The starting design is a 63-residue minibinder against phosphoserine phosphatase from Acidimicrobiia.

Target: MEGVVTPEIWIAVASRTGISELRRTTREEPNYQKLMNRRIAILNEYKIPLSLIRDVISELDVLEGSRAFLDGLRRNYQVVLLSDTFEQFADHFMTQLGYPHLLCHRLIVEAGQITRFVPRVEDAKRRAVLGYQELGYHITAVGDSHNDVNMLQQAEAGCLFRAAPGLPDKYPDLVSLEAYDELTKWIDFSAGN

Starting binder: SYAESEVFNLLIEYLRAGMSDEEIERELVAFMRENSGDPAFRALLTEEYLERLRKYRRAYNER

Backbone model:
């Protein structure tokens, strides 16, 4: 979802709060649980409520052309967004995307304050693909970053879309594309259309 | 399959380089033949798969 149809939010949250540590990503801390636990600790230290984070997100937009891309796909395919985001963060972007099917996580919130991240399952994106395959679906998957590779390699066809420099070279077994129209045509090719 | 992805990545590279349809097909077939010791690449040497690649090229060039 992020980097394919939606932006990252933590740069904007860091800018609004003046807390530069909130800019850290999975690039600096590959363990997502540790990264989120640190973010939650910072939010609690500075008394940043969920409502402030939601206000920051409300000022962001989905990526240019992403809604039209998604609408085009949904005419011919069952589309699911897989994200490590949270139900409490997603509403604004889901409104802009026309409420596609989303599988993500949930935050624990008490009195307007984020207190805990408990992941739904380990390796959630790859396990979602595996679950659909066990139901007899042929899966074409798209992602942009290292944390998507397990999902992409599990699918019958996987693509890196606008990936970080050097990532396509590391995974020559994945298709690498840069534009939504290339991506749509590759999805059609992969599906036999 | 990893073989289909590698062939497709070459197809995209050749399309972006502005290579002719004939040259693209020649180079993709040569690549699959050079790697045909691997059954995954050998399995792609079919008229059916070549026609799928041609369909993608036509769609790409319709801009």
């Amino acid at each position: 979802m992020e980097g394919v149809v939606t932006p990252e939010i933590w740069i904007a949250v860091a800018s609004r709060t003046g807390i530069s540590e909130l800019r850290r990503t999975t690039r600096e801390e590959p363990n997502y649980q540790k990264l989120m636990n640190r973010r939650i600790a910072i939010l609690n230290e500075y008394k940043i409520p969920l409502s402030l984070i939601r206000d920051v997100i409300s000022e962001l937009d989905v990526l240019e052309g992403s809604r039209a891309f998604l609408d085009g796909l949904r005419r011919n395919y069952q589309v699911v967004l897989l994200s490590d985001t949270f139900e409490q963060f997603a509403d604004h972007f889901m409104t802009q995307l026309g409420y596609p099917h989303l599988l993500c996580h949930r935050l624990i919130v008490e009195a307007g304050q984020i207190t805990r991240f408990v992941p739904r399952v380990e390796d959630a994106k790859r396990r979602a693909v595996l679950g659909y395959q066990e139901l007899g679906y042929h899966i074409t998957a798209v992602g942009d970053s290292h944390n998507d590779v397990n999902m992409l390699q599990q699918a019958e066809a996987g693509c890196l879309f606008r990936a970080a420099p050097g990532l396509p070279d590391k995974y020559p077994d994945l298709v690498s594309l840069e534009a939504y129209d290339e991506l749509t045509k590759w999805i059609d090719f992969s599906a036999g259309n | 399959s990893y073989a289909e992805s590698e062939v497709f990545n070459l197809l995209i590279e050749y399309l972006r380089a502005g290579m002719s349809d004939e040259e693209i097909e020649r180079e993709l077939v040569a690549f699959m033949r050079e790697n045909s010791g691997d059954p995954a690449f050998r399995a792609l040497l079919t008229e059916e798969y070549l026609e799928r690649l041609r369909k993608y090229r036509r769609a790409y060039n319709e801009r």

Binder helix 1 lies along the target's loop and strand at P172–L177 and reaches toward a target helix carrying E182, K185, W186 and F189. Binder helix 4 covers K185 and F189. Residues numbered above 63 always belong to the target, and every swap is in the binder.

All structures and outcomes here are model predictions, with no experiment behind them. Each trial is made on the best design so far, called the template.

## Trial 1: Y2I/F8Y/R63K

Y2 rests on target D173, F8 sits against V175, W186 and F189, and R63 forms a salt bridge with D181. On a quick pass, these swaps look likely to hurt binding. The variant has no reliable pose. A hydroxyl may be unwelcome in the nonpolar patch around F8, but any of the three swaps could be responsible.

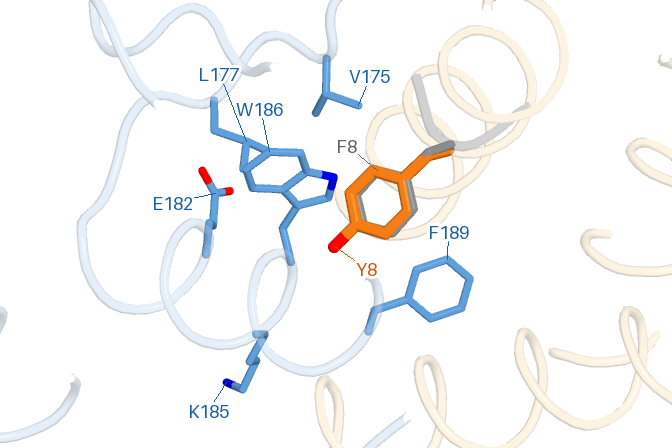
F8Y near target V175, W186 and F189, with the old side chain gray, the new one orange and target residues blue. These views use one predicted model apiece and draw its polar contacts as dashes; the discussion ignores those that don't recur across predictions.

## Trial 2: F8M/Y49R/Y56H

All three original rings touch target F189, and Y56 also meets K185. The swaps are predicted to make the binder much worse, and the model cannot place it confidently. Replacing so much aromatic surface probably dismantles the hydrophobic cluster around F189.

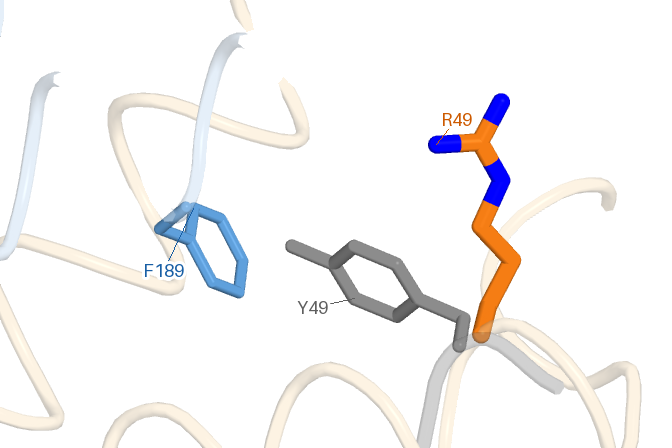
Y49R beside target F189, with the variant laid onto the earlier pose.

## Trial 3: E6R/I12M

E6 only grazes target P172, while I12 leans on L177. Predicted binding improves, and this becomes the template. R6 lies against P172 and D173, forming a salt bridge with the latter, and M12 reaches E182 as well as L177. Charge complementarity and longer reach could both contribute.

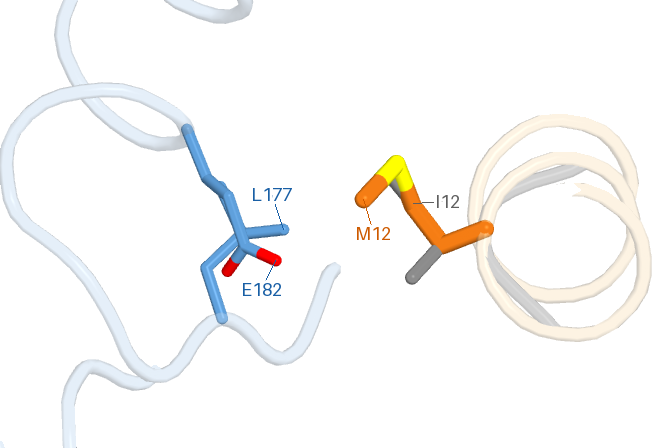
I12M with target L177 and E182.

## Trial 4: Y2H

Y2 lies against target D173. The swap seems binding-neutral in the model, so the template stays. Histidine makes the same contact, suggesting that the smaller ring is enough.

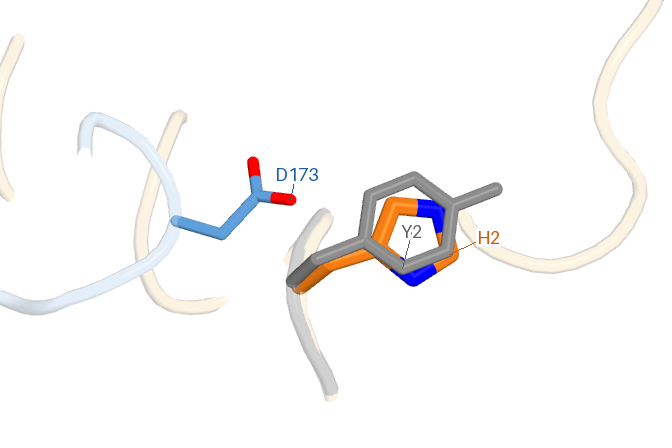
Y2H next to target D173.

## Trial 5: R6F/N9V

R6 pairs with target D173, while N9 touches V175 and hydrogen-bonds to the backbone of P172, L174 and S176. The pair is expected to bind far worse, with no dependable pose. Neither new side chain can supply those polar interactions, which may leave the target's backbone without partners.

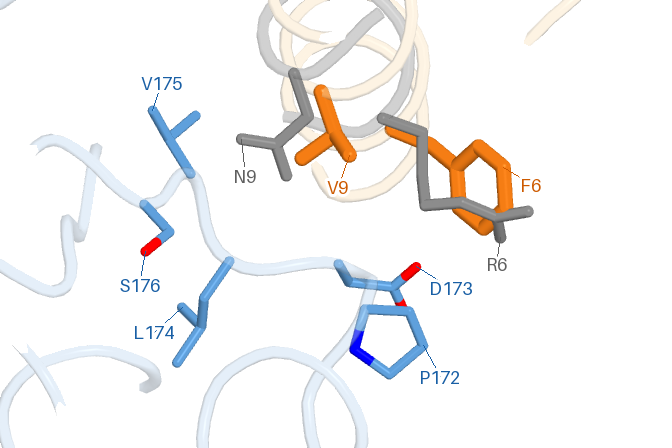
N9V and R6F along target P172–S176.

## Trial 6: M12L/Y49A/R52Y

M12 touches target L177 and E182. Y49 and R52 both contact F189, and R52 also hydrogen-bonds to its backbone. Computed binding deteriorates sharply, and the placement becomes uncertain. Removing a ring and an arginine from around F189 is a plausible cause, though M12L may share the blame.

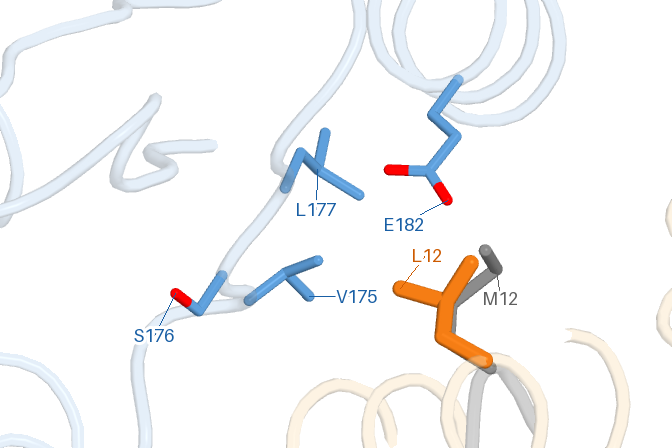
M12L near target V175, L177 and E182.

## Trial 7: Y2R/F8W

Y2 contacts target D173, and F8 occupies the V175/W186/F189 patch. Predicted binding is about the same, so neither swap is kept. R2 adds a salt bridge to D173 and W8 retains the contacts of F8, but binder Y56 loses touch with F189. The patch apparently accommodates a larger ring, and gain and loss may cancel.

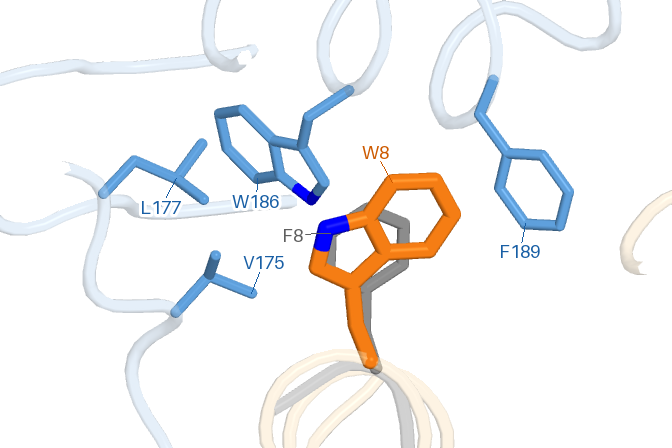
F8W among target V175, L177, W186 and F189.

## Trial 8: F8D/N9P/Y56I

F8 and Y56 flank target F189, and N9 bonds to the target backbone. The model expects a much weaker binder and settles on no pose. Each swap has a likely cost: aspartate puts charge in a greasy patch, proline disrupts the helix and lacks the side-chain amide, and isoleucine gives up a broad ring.

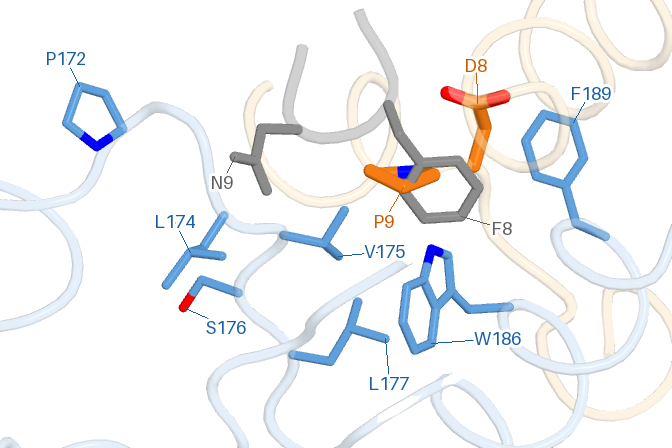
F8D and N9P laid onto the earlier pose, near target L174–S176, W186 and F189.

## Trial 9: Y2H/S5A/R63M

Y2 touches target D173, S5 hydrogen-bonds to that residue's backbone, and R63 only brushes D181 and K185 in this template. Predicted binding improves, and all three swaps carry forward. H2 stays on D173, A5 fits against D173 and L174 without the hydrogen bond, and M63 settles on D181 and K185. Binder R6 loses its packing on D173.

Y2H alone is neutral, which points toward the other two swaps without separating them. Alanine favors a helix, and methionine avoids placing positive charge beside K185.

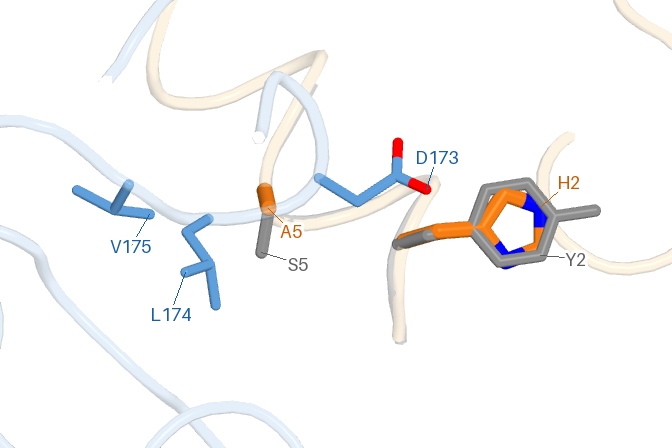
S5A and Y2H by target D173, L174 and V175.

## Trial 10: R6T/N9I/K55R

R6 touches target P172, N9 bonds to the L174 and S176 backbone, and K55 bonds to the N193 backbone. A first look predicts heavy damage to binding, with no trustworthy pose. Losing the N9 amide is again a suspect, although it is not isolated here.

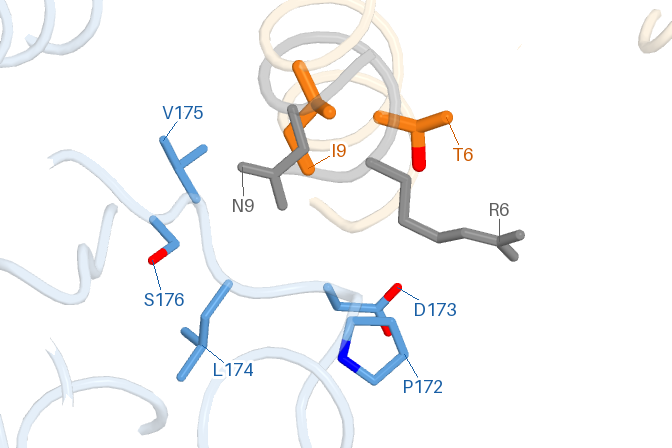
N9I and R6T along target P172–S176.

## Trial 11: R52E

R52 lies on target F189 and hydrogen-bonds to its backbone. This swap is expected to make the binder worse. E52 still touches F189, but the hydrogen bond is gone and binder Y49 loses its F189 contact too. The likely reason is that glutamate cannot donate a hydrogen bond to a backbone carbonyl as arginine can.

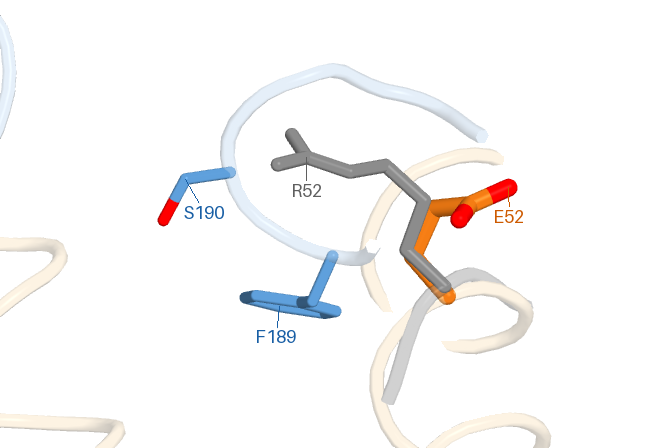
R52E beside target F189 and S190.

## Trial 12: F8Y/N9L/A59W

F8 sits in the hydrophobic patch, N9 holds the target backbone, and A59 touches target K185. Modelled binding falls far below the template's, and no convincing pose emerges. Leucine cannot reproduce the N9 hydrogen bonds, while the added hydroxyl or the bulky tryptophan could compound the problem.

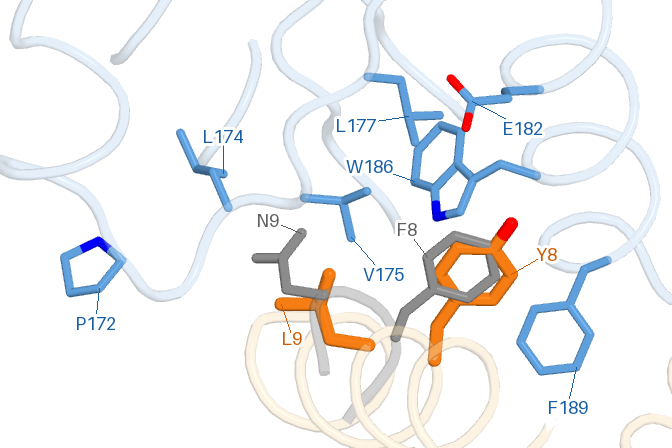
F8Y and N9L near target L174, V175, W186 and F189.

## Trial 13: Y60K

Y60 makes only glancing contact with target E182 and K185. The swap appears to hurt predicted binding badly. K60 skims the same residues plus D181, so the contacts do not explain the drop. The ring might support the binder's own fold.

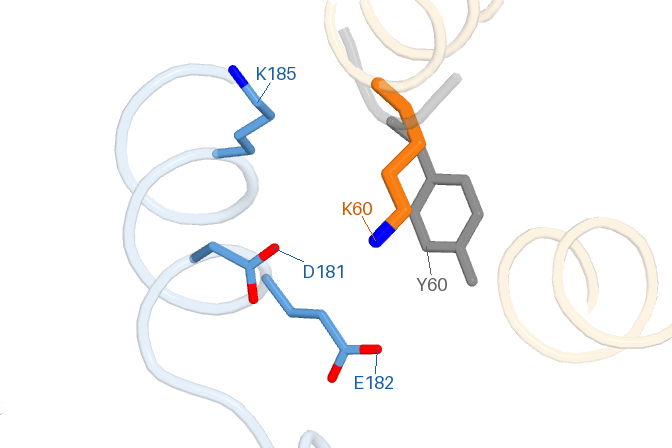
Y60K near target D181, E182 and K185.

## Trial 14: Y49F

Y49 rests against target F189. This swap is predicted to make the binder better, and it joins the template. F49 keeps the same contact, so the contacts offer no explanation. Shedding the hydroxyl may suit these nonpolar surroundings.

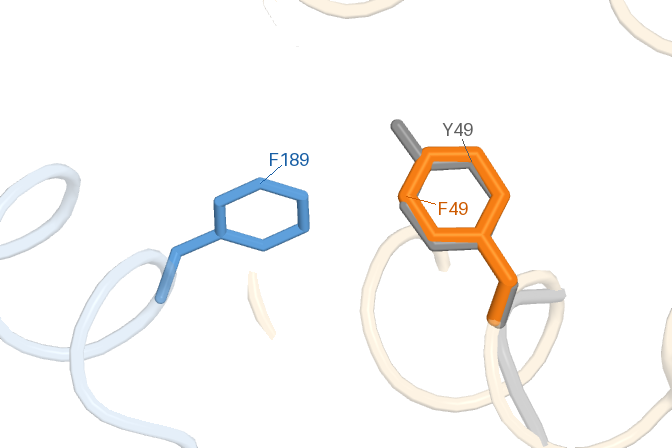
Y49F against target F189.

## Trial 15: E4D

E4 just reaches target F189. Computed binding worsens relative to the template. D4 has no persistent target contact. So faint a contact seems a small loss, and aspartate's poorer helix propensity may matter as well.

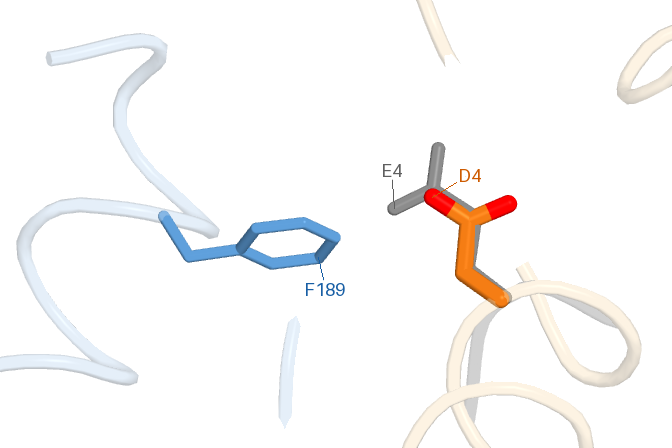
E4D near target F189.

## Trial 16: R16A/Y60Q

R16 forms a salt bridge with target E182, and Y60 grazes E182 and K185. The pair looks very damaging to predicted binding. A16 no longer holds the target, and Q60 only brushes K185. Elsewhere, binder N9, Y56 and M63 lose packing on V175, W186 and D181, respectively, while S1 and A59 gain hydrogen bonds to E156 and K185. The lost salt bridge probably hurts, but the Y60K result suggests that removing the tyrosine could be costly by itself.

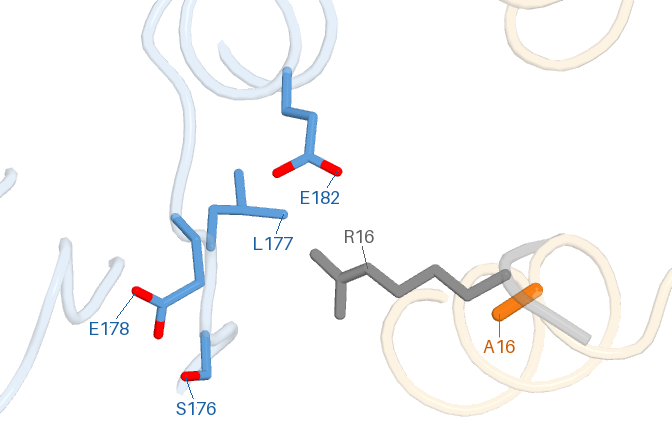
R16A near target L177, E178 and E182.

## What the target wants

The best design combines Y2H/S5A/E6R/I12M/Y49F/R63M. It has a confidently modelled interface and is predicted to bind far better than the start.

Final binder: SHAEARVFNLLMEYLRAGMSDEEIERELVAFMRENSGDPAFRALLTEEFLERLRKYRRAYNEM

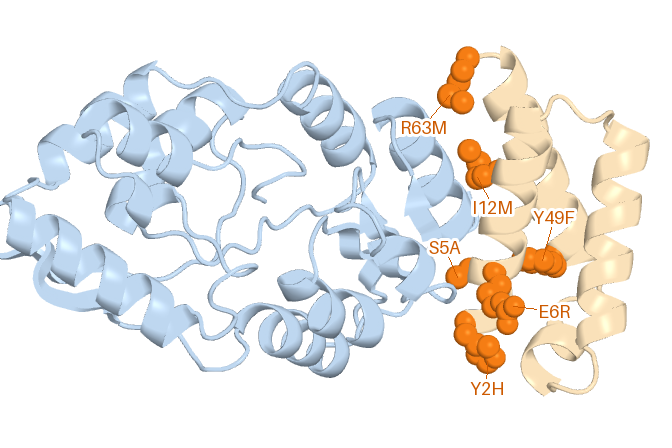
The final complex, with the target pale blue, the binder pale orange and side chains that differ from the start as orange spheres.

The predictions favor a hydrophobic cluster around target V175, W186 and F189, built from binder F8, F49, L53 and Y56. Position 8 appears to suit a large, mostly nonpolar ring, and position 49 prefers phenylalanine to tyrosine.

Around that cluster, they favor polar anchors: N9 on the L174 and S176 backbone, R52 on the F189 backbone, and R16 opposite E182. Only R52 is tested alone, but every variant replacing N9 loses its pose.

At the edges, the favored designs have a small A5, R6 by P172 and D173, and flexible methionines at 12 and 63, all adopted in combination with other swaps. Position 2 is tolerant.

The predictions argue against nonpolar replacements for N9, glutamate at 52, and stripping rings from around F189. They also favor keeping E4 and Y60, even though both hardly touch the target.